# Nanobody changes at a surface of a bacterial quinol monooxygenase

Target, quinol monooxygenase: MIHVVATVELNPGTREAFLAEFNKLVPTVLAEVGCVSYTPTIDFEPAIPGQTAMGPDRVVVVEQWQSIENLAAHGAAPHMKAYRQAVKPYVRGMELRILQAA

Starting nanobody: QVQLVESGGGLVQAGGSLRLSCAASGFTLSDYAAHWYRQAPGKEREWVAAIVWNPGVTHYADSVKGRFTISRDNAKNTVYLQMNSLKPEDTAVYYCNVRRVSISGEESSYWGQGTQVTVSS

The site ran from a target helix (P27, T28, L30, A31) through a loop (E32 to C35) into a strand (V36 to T39), with Q66, E69, N70, A73 and H79 nearby. The nanobody's CDR2 faced the strand, and its CDR3 lay along the helix and loop. Numbering is sequential along each chain, without an antibody scheme.

All structures and binding outcomes here were predicted, and none was checked by experiment. Each variant was made from, and compared with, the best design up to that point, called the template.

## CDR3 along the target loop

V101G/E107D was strongly disfavored by the calculation. No reliable pose emerged. V101 had formed backbone hydrogen bonds with target A31 and V33 and packed against A31 and E32, whereas E107 only grazed target T28. Glycine removes that packing and loosens the backbone, making it the likelier culprit.

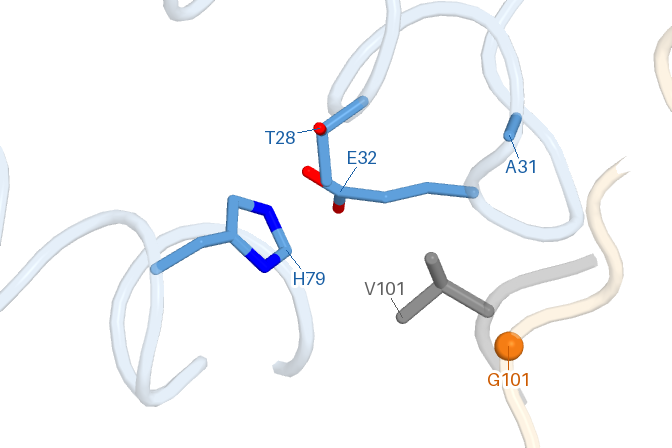
V101G overlaid on the template's pose near target T28, A31, E32 and H79, with the old side chain gray, the new one orange and target residues blue. Throughout, dashed lines are the polar contacts of just the one model drawn; some don't hold up in repeat predictions, and the text doesn't count them.

R100P/I103V was expected to be a much weaker binder. R100 had rested on target V33 and I103 on target A73, but this variant could not be placed with confidence. Proline may have distorted the backbone beside binder position 101, and valine has less reach than isoleucine.

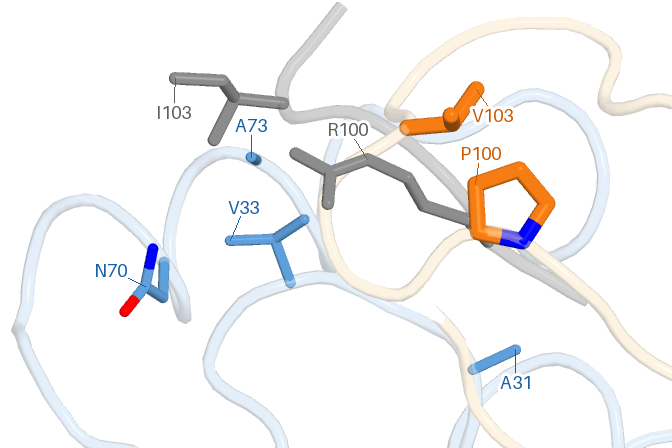
R100P/I103V overlaid on the template's pose near target A31, V33, N70 and A73.

## CDR2 beside L30, and the flanks of CDR3

V52L/W53N left predicted affinity about the same. Leucine kept contact with target L30 and added V36, while asparagine gave up tryptophan's packing on target V33. Hydrogen bonds from N54 to target Q66 and from V101 to target V33 also disappeared, so gains and losses may have cancelled.

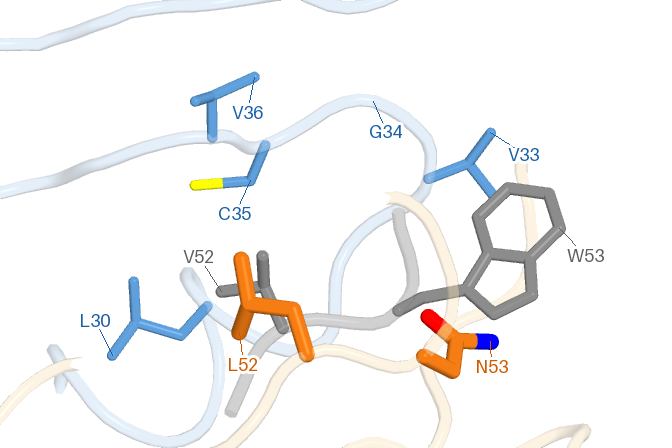
V52L/W53N with target L30, V33, G34, C35 and V36.

With V52H/I103Q, the modelled interaction got far weaker. Both original residues had made nonpolar contacts, with target L30 and A73 respectively. Polar replacements plausibly suited those surfaces poorly, though there was no trustworthy pose to inspect.

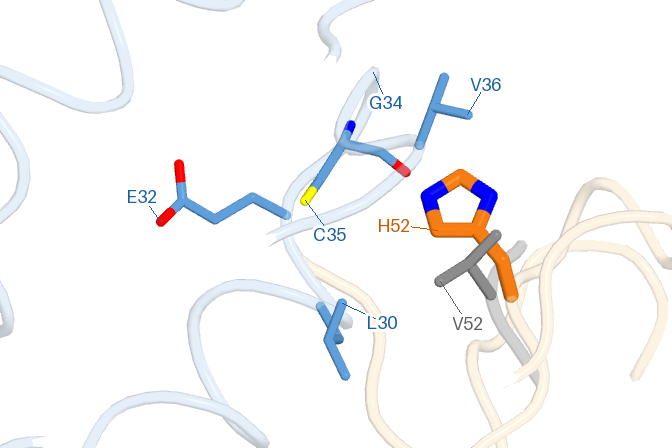
V52H overlaid on the template's pose near target L30, E32, G34, C35 and V36.

R100Y/E107Q underperformed in silico. Tyrosine packed on target V33 as arginine had, and glutamine only brushed target T28 and H79. Two charges were removed, but the contacts did not explain the decline.

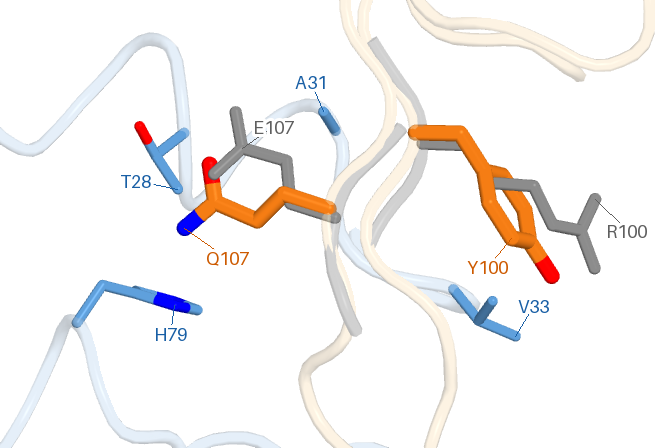
R100Y/E107Q with target T28, A31, V33 and H79.

## CDR3 against the helices

V101I/I103L increased predicted affinity and became the template. I101 preserved the backbone bonds to target A31 and V33, with a slightly larger side chain against A31 and E32. Position 103 moved from target A73 to N70. V52 gained packing on target V36 and R99 on target T28, while binder H35 and H59 lost hydrogen bonds and binder Y37 left target P27. A closer nonpolar fit may have outweighed those losses.

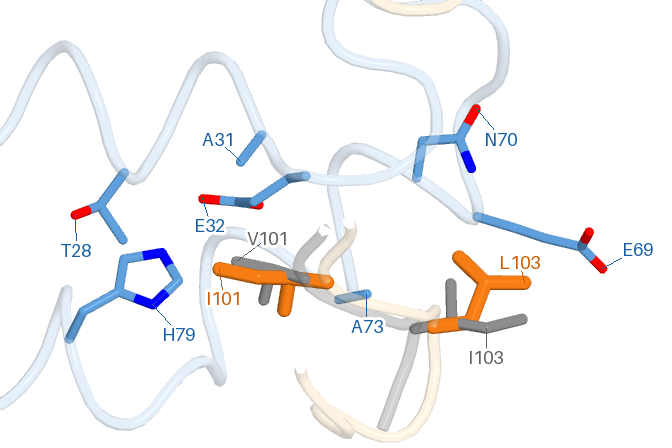
V101I/I103L with target T28, A31, E32, E69, N70, A73 and H79.

For V52T/R99M, predicted affinity decreased. Methionine still packed on target T28 and A31 but lacked arginine's hydrogen bond to T28. Threonine kept target L30 and lost V36, and L103 shifted from target N70 to V33. Any of these could have contributed.

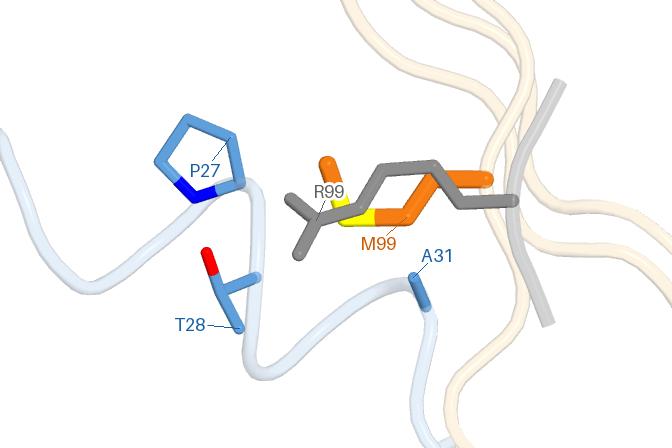
R99M with target P27, T28 and A31.

A34N/N54S made no real difference to the calculation. Binder position 34 had no steady target contact with either residue. Position 54 lost its backbone bond to target Q66 and P55 left target V36, perhaps offset by a new bond from H59 to the backbone of target Y38.

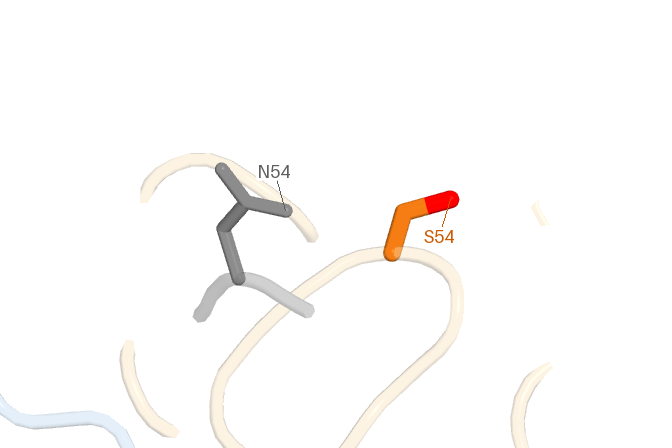
N54S, with the template overlaid on the new pose and no target residue close enough to draw.

I101V/L103F underperformed by a wide margin in silico. Valine made the same contacts as isoleucine, and phenylalanine touched target V33 as well as N70. Since valine had been workable in the starting design, the bulky ring was the more suspect change, although the contacts revealed no fault.

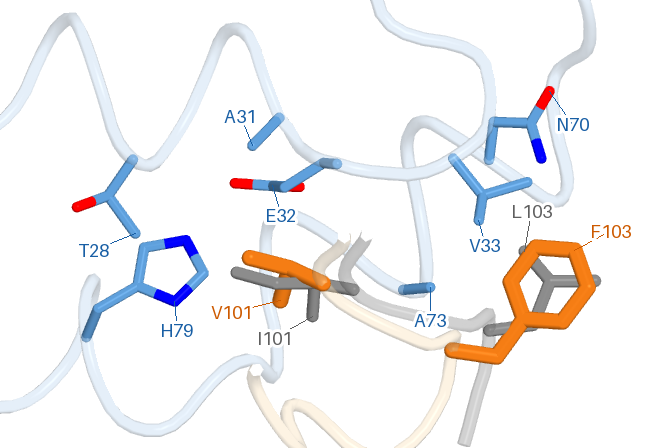
I101V/L103F with target T28, A31, E32, V33, N70, A73 and H79.

## CDR2 along Q66 and the strand

W53E/N54S was favored by the calculation, and both changes were carried forward. Tryptophan's packing on target V33 gave way to a glutamate that only skimmed target G34. Serine kept the bond to target Q66, which used the binder's backbone and so did not require asparagine. A smaller, polar loop tip may have suited this edge, but no new contact accounted for the gain.

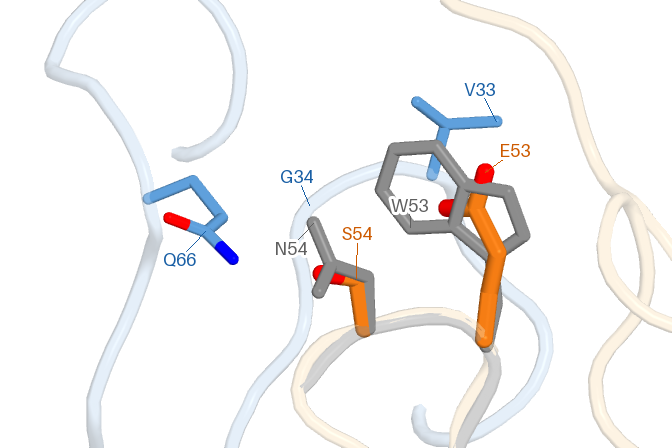
W53E/N54S with target V33, G34 and Q66.

S54K/R99G weakened the modelled interaction. Lysine retained the backbone bond to target Q66. Glycine lost arginine's hydrogen bond and packing at target T28 and scarcely reached A31, so leaving that helix surface uncovered was the likelier cost.

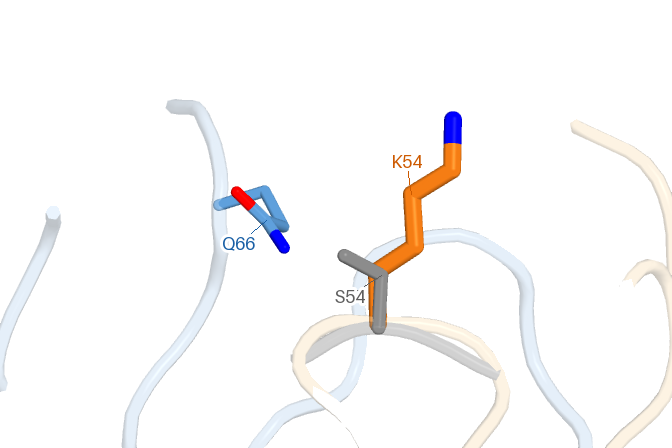
S54K with target Q66.

With S54N/H59P, predicted affinity fell sharply. Asparagine hydrogen-bonded to target Q66 and packed against it. Proline kept histidine's contact with target L30 but lost S37, and both P55 and V57 came off target V36. This suggested that proline had disturbed how CDR2 lay along the strand.

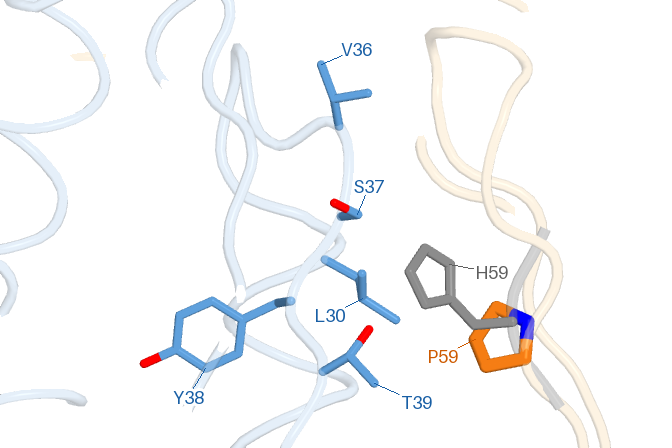
H59P with target L30, V36, S37, Y38 and T39.

V52I/V57S was expected to be a weaker binder. Isoleucine added target C35 to the existing L30 and V36 contacts, while serine traded packing on V36 for a bond to its backbone. That bond may have been poor compensation for nonpolar cover, or isoleucine may have crowded the site.

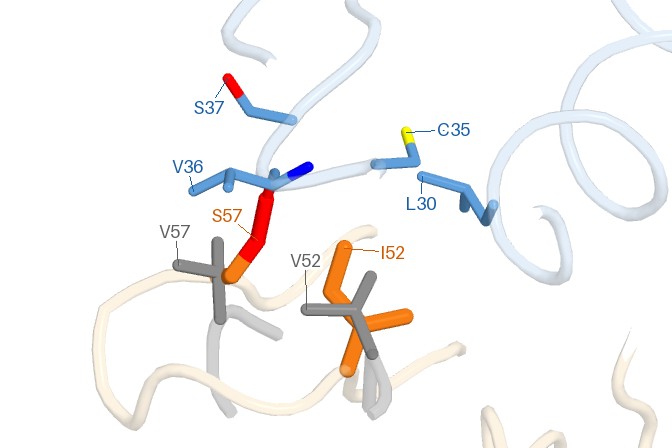
V52I/V57S with target L30, C35, V36 and S37.

P55L/S102K performed about as well as the template in silico. Leucine took over proline's packing on target V36, and lysine, like serine, was only marginally in contact with target V33. S54 lost its bond to target Q66 at no evident net cost.

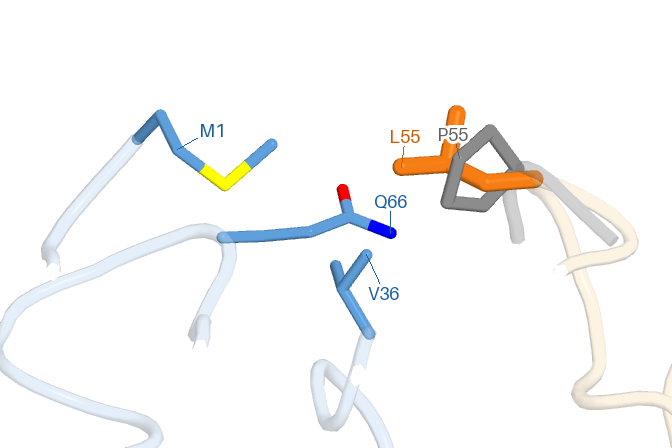
P55L with target M1, V36 and Q66.

V52I/R100L made the modelled interaction much weaker. Isoleucine still packed on target L30 and V36, and leucine on target V33. E53 gained a hydrogen bond to target Q66, but S54 lost its own and P55 left target V36. Both changed positions had also been altered in earlier losing pairs, so neither could be singled out.

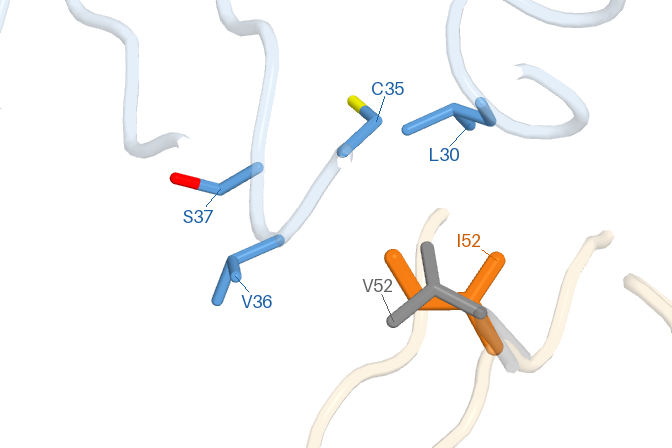
V52I with target L30, C35, V36 and S37.

V52T/P55L outperformed the template in silico and replaced it. Threonine, similar in shape to valine but carrying a hydroxyl, kept the packing on target L30 and V36 and added a hydrogen bond to the V36 backbone. Leucine stayed on V36. S54 exchanged its bond to target Q66 for packing on Q66 and V36, and H59 bonded to the backbone of target Y38. Threonine had formed no such bond alongside R99M, so its value probably depended on the surrounding loop.

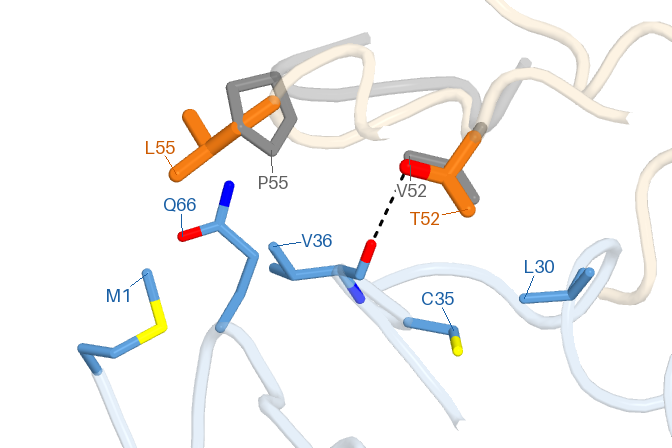
V52T/P55L with target M1, L30, C35, V36 and Q66.

## The periphery and the helix contacts

With A34N/S109N, predicted affinity was essentially unchanged. Neither binder position touched the target consistently before or after, which fitted the lack of effect.

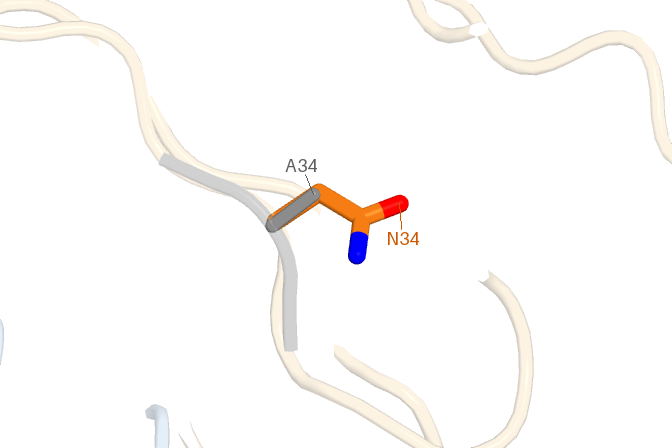
A34N, with no target residue close enough to draw.

R99Y/L103I came out level with the template in the calculation. Tyrosine packed on target T28 and A31 without arginine's hydrogen bond, and position 103 moved from target N70 to E69. The bond therefore seemed dispensable here, perhaps because the broad ring covered the helix well.

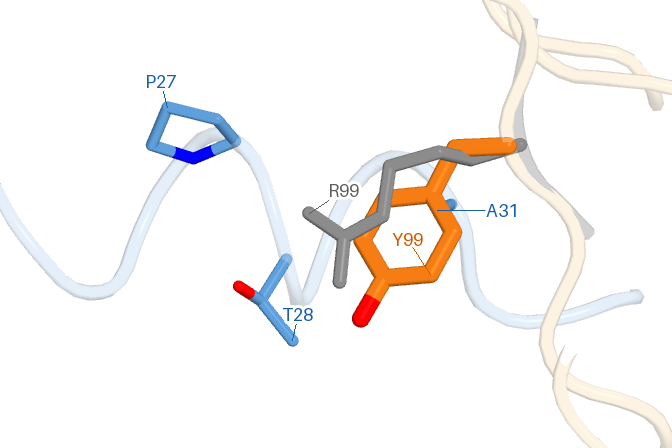
R99Y with target P27, T28 and A31.

## What the predictions favor at this site

The best design carried V52T/W53E/N54S/P55L/V101I/I103L. It had a confidently modelled interface and was expected to be a far stronger binder than the starting nanobody.

Its sequence: QVQLVESGGGLVQAGGSLRLSCAASGFTLSDYAAHWYRQAPGKEREWVAAITESLGVTHYADSVKGRFTISRDNAKNTVYLQMNSLKPEDTAVYYCNVRRISLSGEESSYWGQGTQVTVSS

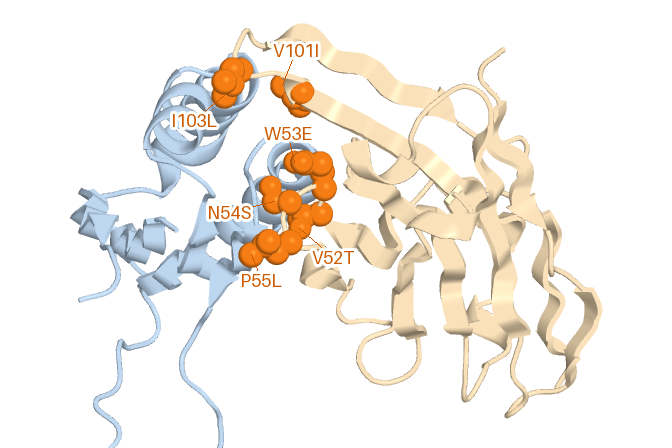
The whole final complex, with the target pale blue, the binder pale orange and side chains that differ from the start as orange spheres.

Changes came in pairs, so preferences at single positions remain inferences. In CDR3, the predictions favor a branched nonpolar residue at 101, ideally isoleucine, with its backbone bonded to target A31 and V33. They favor an aliphatic residue at 103, with leucine or isoleucine reaching target N70 or E69. Arginine or tyrosine suits 99, over target T28 and A31. Arginine is best kept at 100, since every variant replacing it fared worse.

In CDR2, the predictions favor surrounding target L30 and V36: threonine at 52 for packing and a backbone bond, leucine or proline at 55, valine at 57, and histidine at 59 against the strand. The tip can be polar, with E53 and S54. Binder A33 on target A31, and binder H35 and W47 on target P27, completed the interface but were never varied.

The changes to avoid, on this computed evidence, are glycine at 99 or 101, methionine at 99, proline at 59 or 100, histidine or isoleucine at 52, serine at 57, and phenylalanine or glutamine at 103.